The surface this binder covers lies mostly on helices of a DUF86 domain-containing protein from Cyanophyceae, where aromatic rings and small alanines sit among charged side chains. The binder, a 94-residue minibinder, meets that surface with its fourth helix. All structures and changes in binding here are computed predictions, not experimental observations.

Target sequence: MADRHTLVLLDILISARLAINYLADLSWTEFLGNIVVQDAVIRRIEIMGLAARNIPKVMHPELPQVPWFELEAIAKTMSEDYEAVNIAFVWDLVRNDLPVWAEALEVILPENLHV

Starting binder: GYREVAARVAESPEFRAYQARMEELKEALEAGEVSRLKPLLDRVEELAGDVEEFLNREAGEAGLSDDEVRDLYLEFLSELVFVKPEVRHAISAN

Predicted structure:
């Protein structure tokens, strides 16, 4: 049975995969013109940040592959200054960072929980 | 404590240099000066490393908790989390 922290890490991975999939077949111009996809991706990024807050900081050294600093910065900014999030940041994060983050999470999660 | 360390970081040559280059990077980004973005980002990242080293030393000497160190990182270095992808997008769009 998966423990609570494993389920939280799985939520982060699932949200990353969803965000990646939402953009998979879009060009930048198509993404910029699609507010529905923009909102969905932004929400997935927000969920990743909020989920990371649920893992105690004492656990972070045991999971060094997880981008804790980036996730906490995302959670903080989205709760305090949502308007600072711009769409170019969202696009590039999903295209260039989330695949690396998802791969790191896949390495540390049990294979039978990979979706 | 925490406020004393934060004040030392804010006044440090390391952070002032980082802050100056971050502002220059953001100005180049807004002006569309694409050729300047990579060198400026590289410099900002080097300076962020210097700030991190100074911050860790001061926090360690002051005996700050791991939570307090993380809060210092967020206070002083979190902007790079958002600026770096925006810069990469601007470079790849050209």
């Amino acid at each position: 049975m998966a423990d609570r922290h494993t389920l939280v890490l799985l939520d982060i991975l699932i949200s990353a995969r969803l965000a990646i999939n939402y953009l998979a077949d879009l060009s930048w111009t198509e993404f910029l013109g699609n507010i529905v996809v923009q909102d969905a991706v932004i929400r997935r990024i927000e969920i990743m940040g909020l989920a990371a807050r649920n893992i105690p900081k004492v656990m972070h050294p045991e999971l060094p592959q997880v981008p804790w600093f980036e996730l906490e910065a995302i959670a903080k900014t989205m709760s305090e200054d949502y308007e600072a999030v711009n769409i170019a940041f969202v696009w590039d994060l999903v295209r260039n960072d989330l695949p690396v983050w998802a791969e790191a999470l896949e390495v540390i999660l049990p294979e039978n929980l990979h979706v | 404590g925490y406020r004393e360390v934060a004040a030392r970081v804010a006044e440090s040559p390391e952070f002032r240099a980082y802050q100056a280059r971050m502002e220059e990077l953001k100005e180049a980004l807004e002006a569309g000066e694409v050729s300047r973005l990579k060198p400026l980002l590289d410099r900002v990242e080097e300076l962020a490393g210097d700030v991190e080293e100074f911050l860790n030393r001061e926090a360690g000497e002051a005996g700050l908790s791991d939570d307090e160190v993380r809060d210092l990182y967020l206070e002083f270095l979190s902007e790079l989390v958002f600026v770096k992808p925006e810069v990469r997008h601007a470079i790849s769009a050209n």

Each round makes one or more swaps in the incumbent, the best design so far. Residues belong to the binder unless assigned to the target.

## Round 1: position 78

What does one extra methyl group, Ser78Thr, do midway along the fourth helix?

Result: The swap is predicted to destabilize the complex. Ser78 only grazes target Phe69 and Ala73, and the variant cannot be placed reliably. Threonine's branched side chain may suit this helix site poorly. Serine stays.

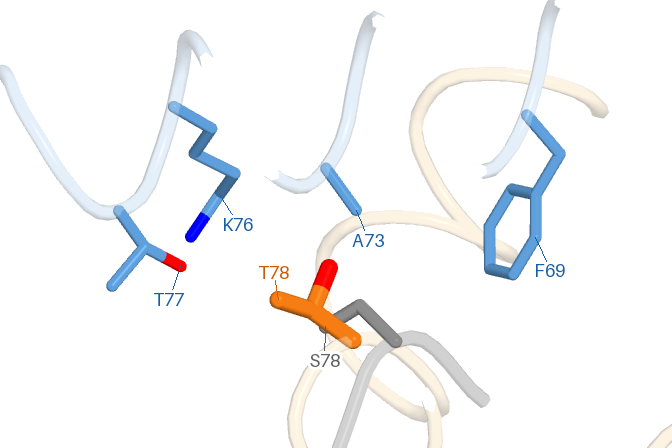
Ser78Thr near target Phe69, Ala73, Lys76 and Thr77, with the old side chain gray, the new orange and the target's residues blue. Only one of the repeated predictions is pictured each time, with dashes for its possible hydrogen bonds; the text goes by what most predictions agree on, which may be fewer bonds.

## Round 2: position 89

Can an aliphatic side chain stand in for a ring, as in His89Leu?

Result: Affinity is expected to be greatly reduced. His89, late in the helix, rests against target Trp28, Ala88 and Trp91. Leucine yields no dependable bound structure, suggesting that the tryptophans prefer a flat partner. Histidine remains.

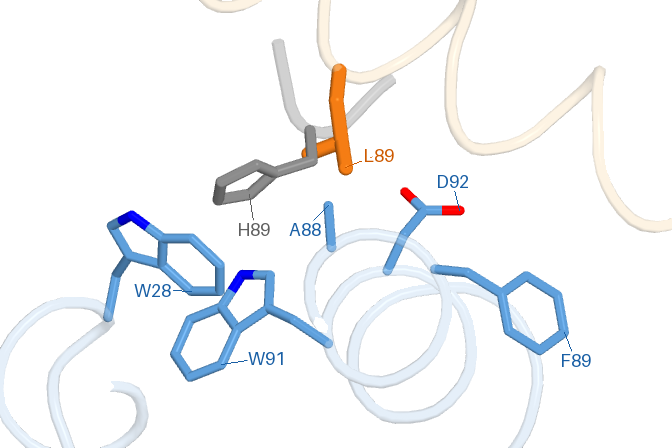
His89Leu beside target Trp28, Ala88 and Trp91.

## Round 3: position 88

What follows when Arg88Asp reverses the charge next door?

Result: This is predicted to diminish binding sharply. Arg88 forms salt bridges with target Asp92 and Asp97. The variant's placement is uncertain, but an aspartate would presumably replace that attraction with repulsion. Arginine is kept.

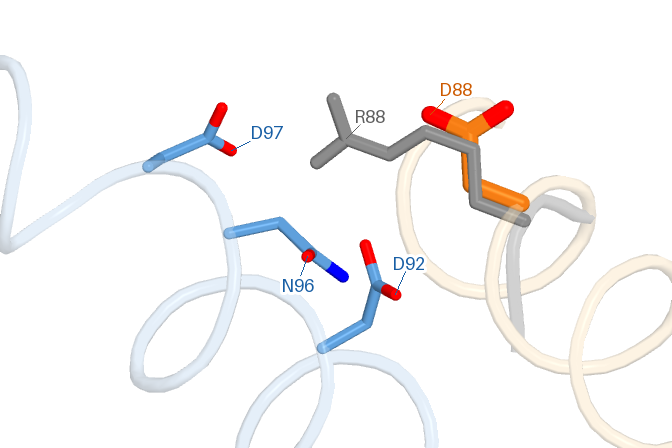
Arg88Asp, overlaid on the incumbent's pose, with target Asp92, Asn96 and Asp97.

## Round 4: positions 73 and 77

How does the helix respond to Tyr73Gly + Leu77Pro, one turn apart?

Result: The pair is predicted to destabilize the complex severely and is dropped. Tyr73 lies against target Phe69, which Leu77 brushes. No trustworthy arrangement emerges for the variant. Glycine removes a ring and both newcomers tend to disrupt helices, so neither can be blamed alone.

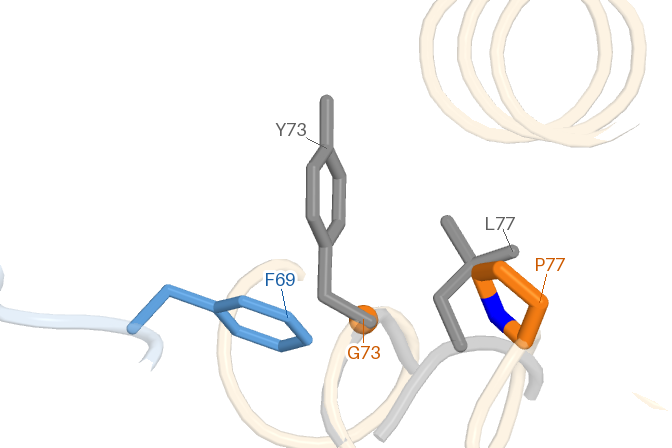
Tyr73Gly + Leu77Pro, overlaid on the incumbent's pose, with target Phe69.

## Round 5: position 70

What happens earlier in the helix when Arg70Ser trades a long cation for a small hydroxyl?

Result: A large boost in binding is predicted, and this variant becomes the incumbent. Both residues contact target Lys57, but serine plausibly relieves crowding and the repulsion between positive charges. Farther along, Ser78 now settles against target Phe69.

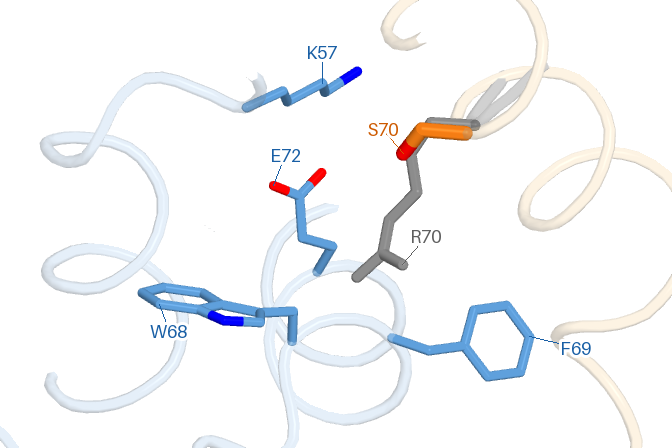
Arg70Ser among target Lys57, Trp68, Phe69 and Glu72.

## Round 6: position 93

Does Ala93Gln matter so close to the binder's C-terminus?

Result: It is expected to enhance affinity and is carried forward. Alanine has no lasting target contact, while the longer glutamine just reaches target Trp28. So light a touch does not fully explain the gain.

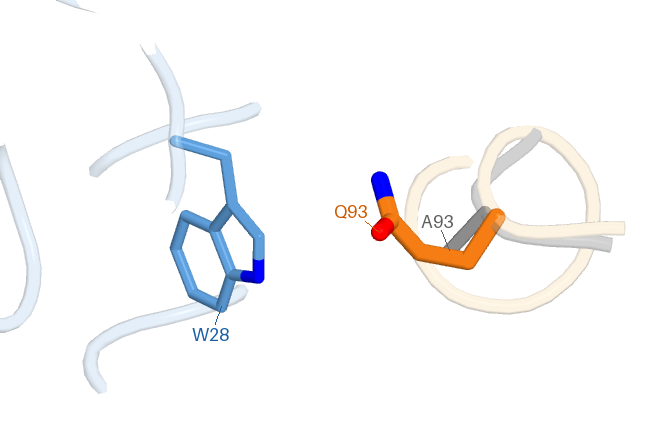
Ala93Gln near target Trp28.

## Round 7: position 77

How does Leu77Arg fare, putting a charge in the middle of the helix?

Result: Predicted binding is diminished, so leucine stays. Arginine engages target Phe69 more fully than leucine does, but Ser78 loses its contact with that ring. The new packing may not repay this loss and the cost of partly burying a charge.

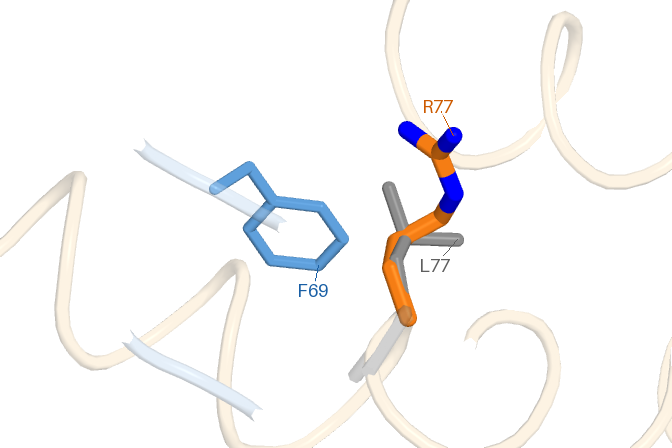
Leu77Arg beside target Phe69.

## Round 8: position 70

What if Ser70Tyr moves the hydroxyl out onto an aromatic ring?

Result: The swap is expected to reduce affinity. In the incumbent, Ser70 touches target Lys57 and hydrogen-bonds to target Glu72. Tyrosine spreads across target Lys57, His60, Phe69 and Glu72, bonding instead to the backbone of target Trp68 and Phe69. Meanwhile Ser78 parts from target Phe69, hinting that bulk here shifts the helix. Serine is retained.

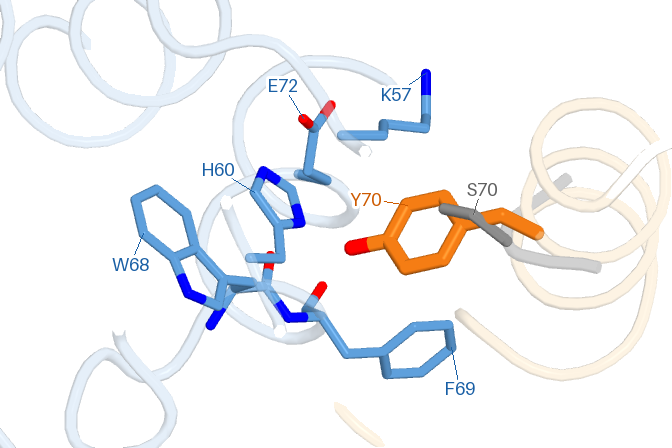
Ser70Tyr among target Lys57, His60, Trp68, Phe69 and Glu72.

## Round 9: positions 67 and 74

What do two tyrosines, Asp67Tyr + Leu74Tyr, bring to the first half of the helix?

Result: Together they are predicted to destabilize the complex, and the incumbent stands. Position 67 still meets target Lys57. Leu74 covers target Phe69, Glu72 and Ala73, whereas Tyr74 lies on target Ala73 and Lys76 and hydrogen-bonds to target Thr77. Leu77 gains packing with target Phe69, but Asp71 loses its salt bridge to target Lys57. Tyrosine may be too large for leucine's niche, though neither swap is tested alone.

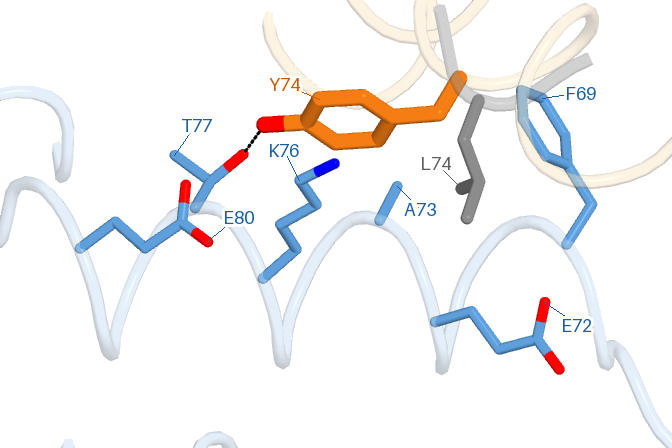
Leu74Tyr with target Phe69, Glu72, Ala73, Lys76 and Thr77.

## Round 10: positions 70 and 86

Where does Ser70Gln + Glu86Asp lead, lengthening one side chain and shortening another?

Result: Expected affinity is steeply reduced, and neither swap is kept. Ser70 hydrogen-bonds to target Glu72, and Glu86 to Asn86 in a target loop. Glutamine might crowd its site or aspartate might fall short, but without a reliable structure both ideas remain guesses.

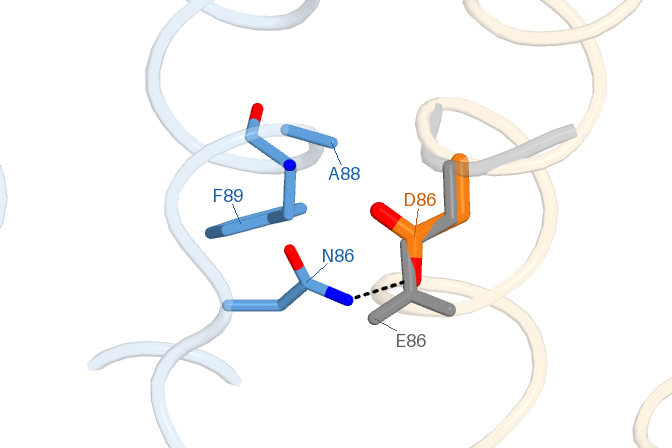
Glu86Asp near target Asn86, Ala88 and Phe89.

## Round 11: positions 66 and 86

What comes of removing two negative charges with Asp66Leu + Glu86Gln?

Result: The pair is predicted to stabilize the complex, giving a new incumbent. Asp66 has no consistent partner, whereas Leu66 makes a hydrophobic contact with target Val58. Gln86 preserves the hydrogen bond to target Asn86 and adds packing against target Phe89. Elsewhere, His89 regains contact with target Trp91, and the bridge from Asp71 to target Lys57 disappears. Added packing probably helps, but the credit cannot be divided.

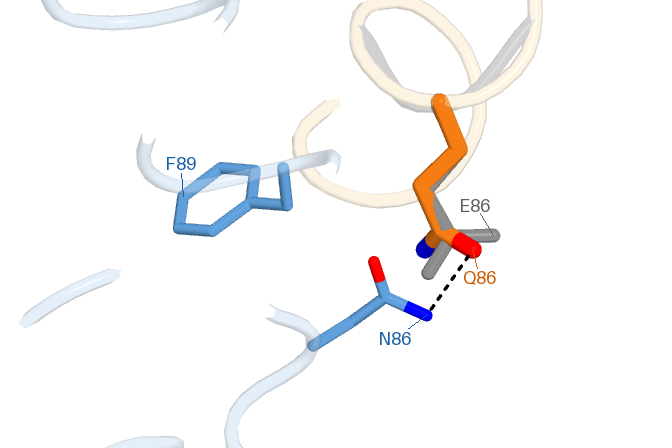
Glu86Gln beside target Asn86 and Phe89.

## Round 12: position 89

How does one ring compare with another in His89Phe?

Result: Predicted binding is essentially unchanged, and histidine stays. Phenylalanine meets the same target residues, Trp28, Ala88 and Trp91. Taken with the leucine variant, this suggests that a flat aromatic shape matters more than histidine's polarity.

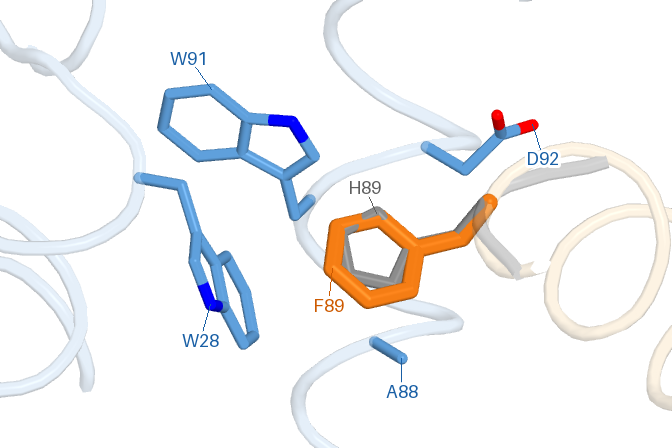
His89Phe with target Trp28, Ala88 and Trp91.

## Round 13: position 81

What is the effect of Val81Arg, near the helix's center?

Result: Strong destabilization of the complex is predicted, so valine remains. It nestles against target Phe69, Glu70 and Ala73, while the arginine variant has no convincing placement. Despite the nearby acid, the site seems too snug for a long, charged side chain.

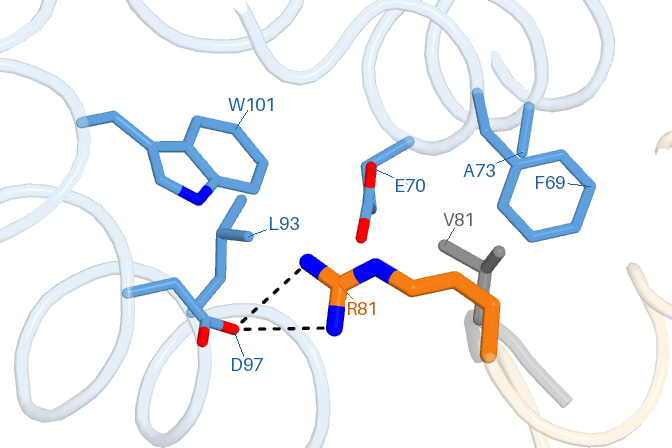
Val81Arg among target Phe69, Glu70, Ala73, Leu93 and Asp97.

## Round 14: position 85

How does Pro85Lys play out, replacing a proline within the helix?

Result: It is predicted to diminish binding and is set aside. Proline sits against target Phe89 and Asp92. Lysine keeps those contacts, reaches target Leu93 and forms salt bridges with target Glu70 and Asp97. Leu66 also gains target Lys57, and Ser78 target Ala73. These contacts do not explain the loss; confining a flexible, charged chain may be costly.

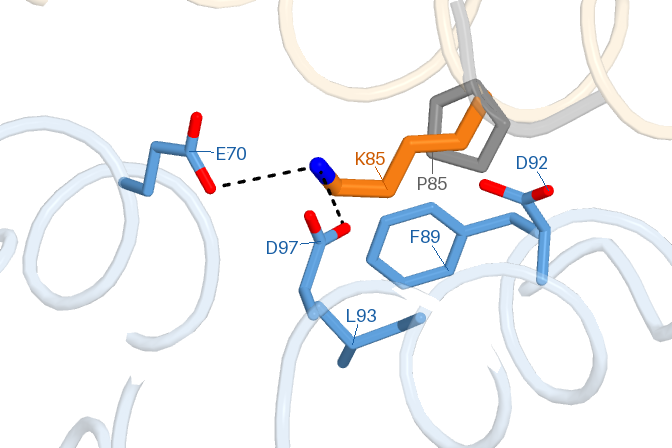
Pro85Lys with target Glu70, Phe89, Asp92, Leu93 and Asp97.

## Round 15: position 93

Does the helix tip distinguish polar from hydrophobic in Gln93Val?

Result: Expected affinity holds about level, and glutamine is retained. Valine gives up the faint contact with target Trp28, so that contact is unlikely to be the whole reason glutamine outranks alanine.

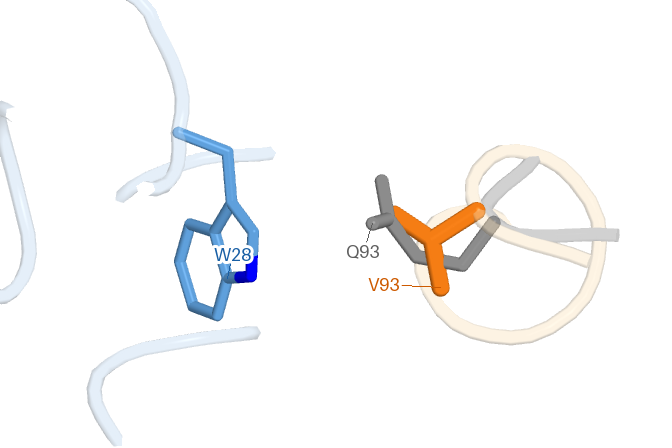
Gln93Val near target Trp28.

## Round 16: position 23

What does the charge reversal Glu23Arg do in the second helix?

Result: The complex is predicted to be about as stable as before. Neither side chain makes lasting contact with the target, which probably accounts for the indifference. Glutamate stays.

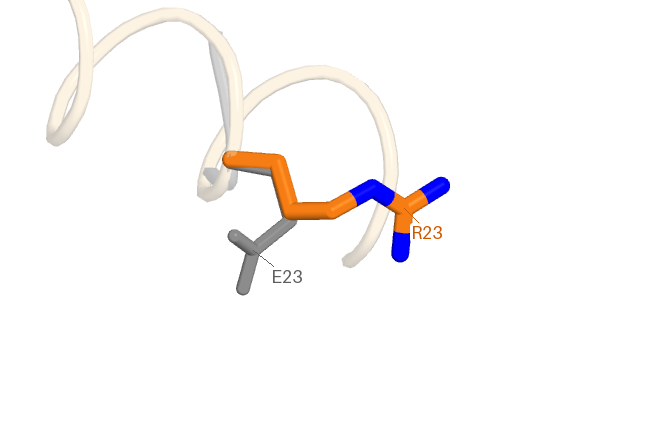
Glu23Arg, with no target residue close enough to draw.

## Round 17: position 74

Back on the fourth helix, what does Leu74Pro change?

Result: Binding is predicted to be greatly diminished, and leucine is kept. Of its target partners Phe69, Glu72 and Ala73, proline retains only Phe69. Asp71 recovers its salt bridge to target Lys57, apparently too little to offset lost packing and likely helix strain.

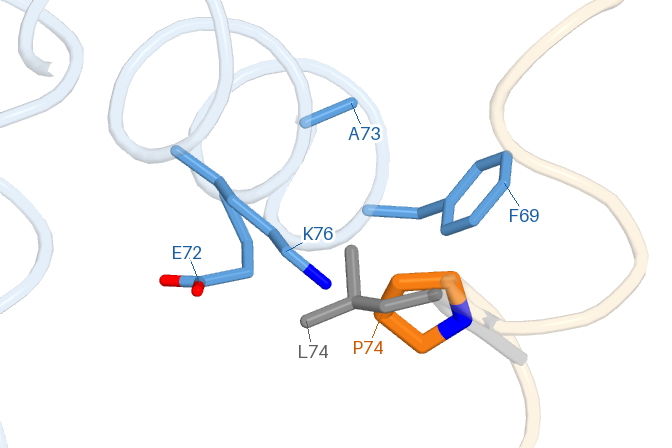
Leu74Pro beside target Phe69, Glu72, Ala73 and Lys76.

## What the target asks of a binder

The best design overall comes from round 11 and carries Asp66Leu + Arg70Ser + Glu86Gln + Ala93Gln. Its interface is modelled with confidence, and these swaps are expected to enhance affinity greatly over the start.

Final binder: GYREVAARVAESPEFRAYQARMEELKEALEAGEVSRLKPLLDRVEELAGDVEEFLNREAGEAGLSLDEVSDLYLEFLSELVFVKPQVRHAISQN

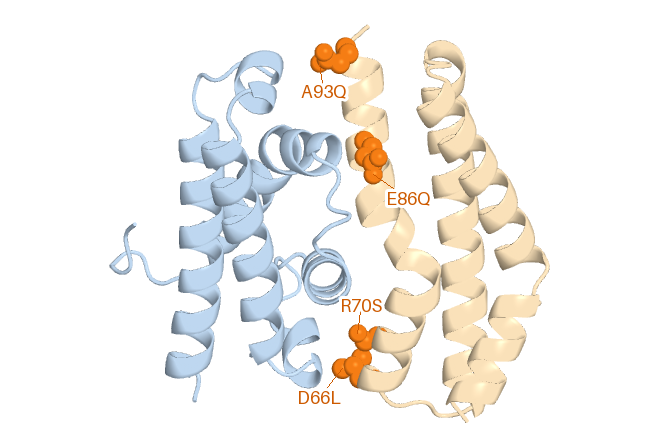
The final complex, with the target pale blue, the binder pale orange and side chains that differ from the start as orange spheres.

The predictions favor a helix that lays Tyr73, Leu74, Leu77 and Val81 around target Phe69 and Ala73, with the untested Phe82 extending this hydrophobic strip toward target Phe89. They prefer serine at 70 and 78, proline over lysine at 85, a positive Arg88 facing target Asp92 and Asp97, and a flat ring at 89 against target Trp28 and Trp91. Hydrophobic Leu66 and neutral, hydrogen-bonding Gln86 are favored as a pair, while glutamine and valine serve similarly at 93.

They disfavor proline at 74, the glycine and proline combination at 73 and 77, bulk at 70, an acid at 88, and long cations at 77, 81 or 85. On this surface, a side chain that fits is often predicted to do better than a larger one that touches more.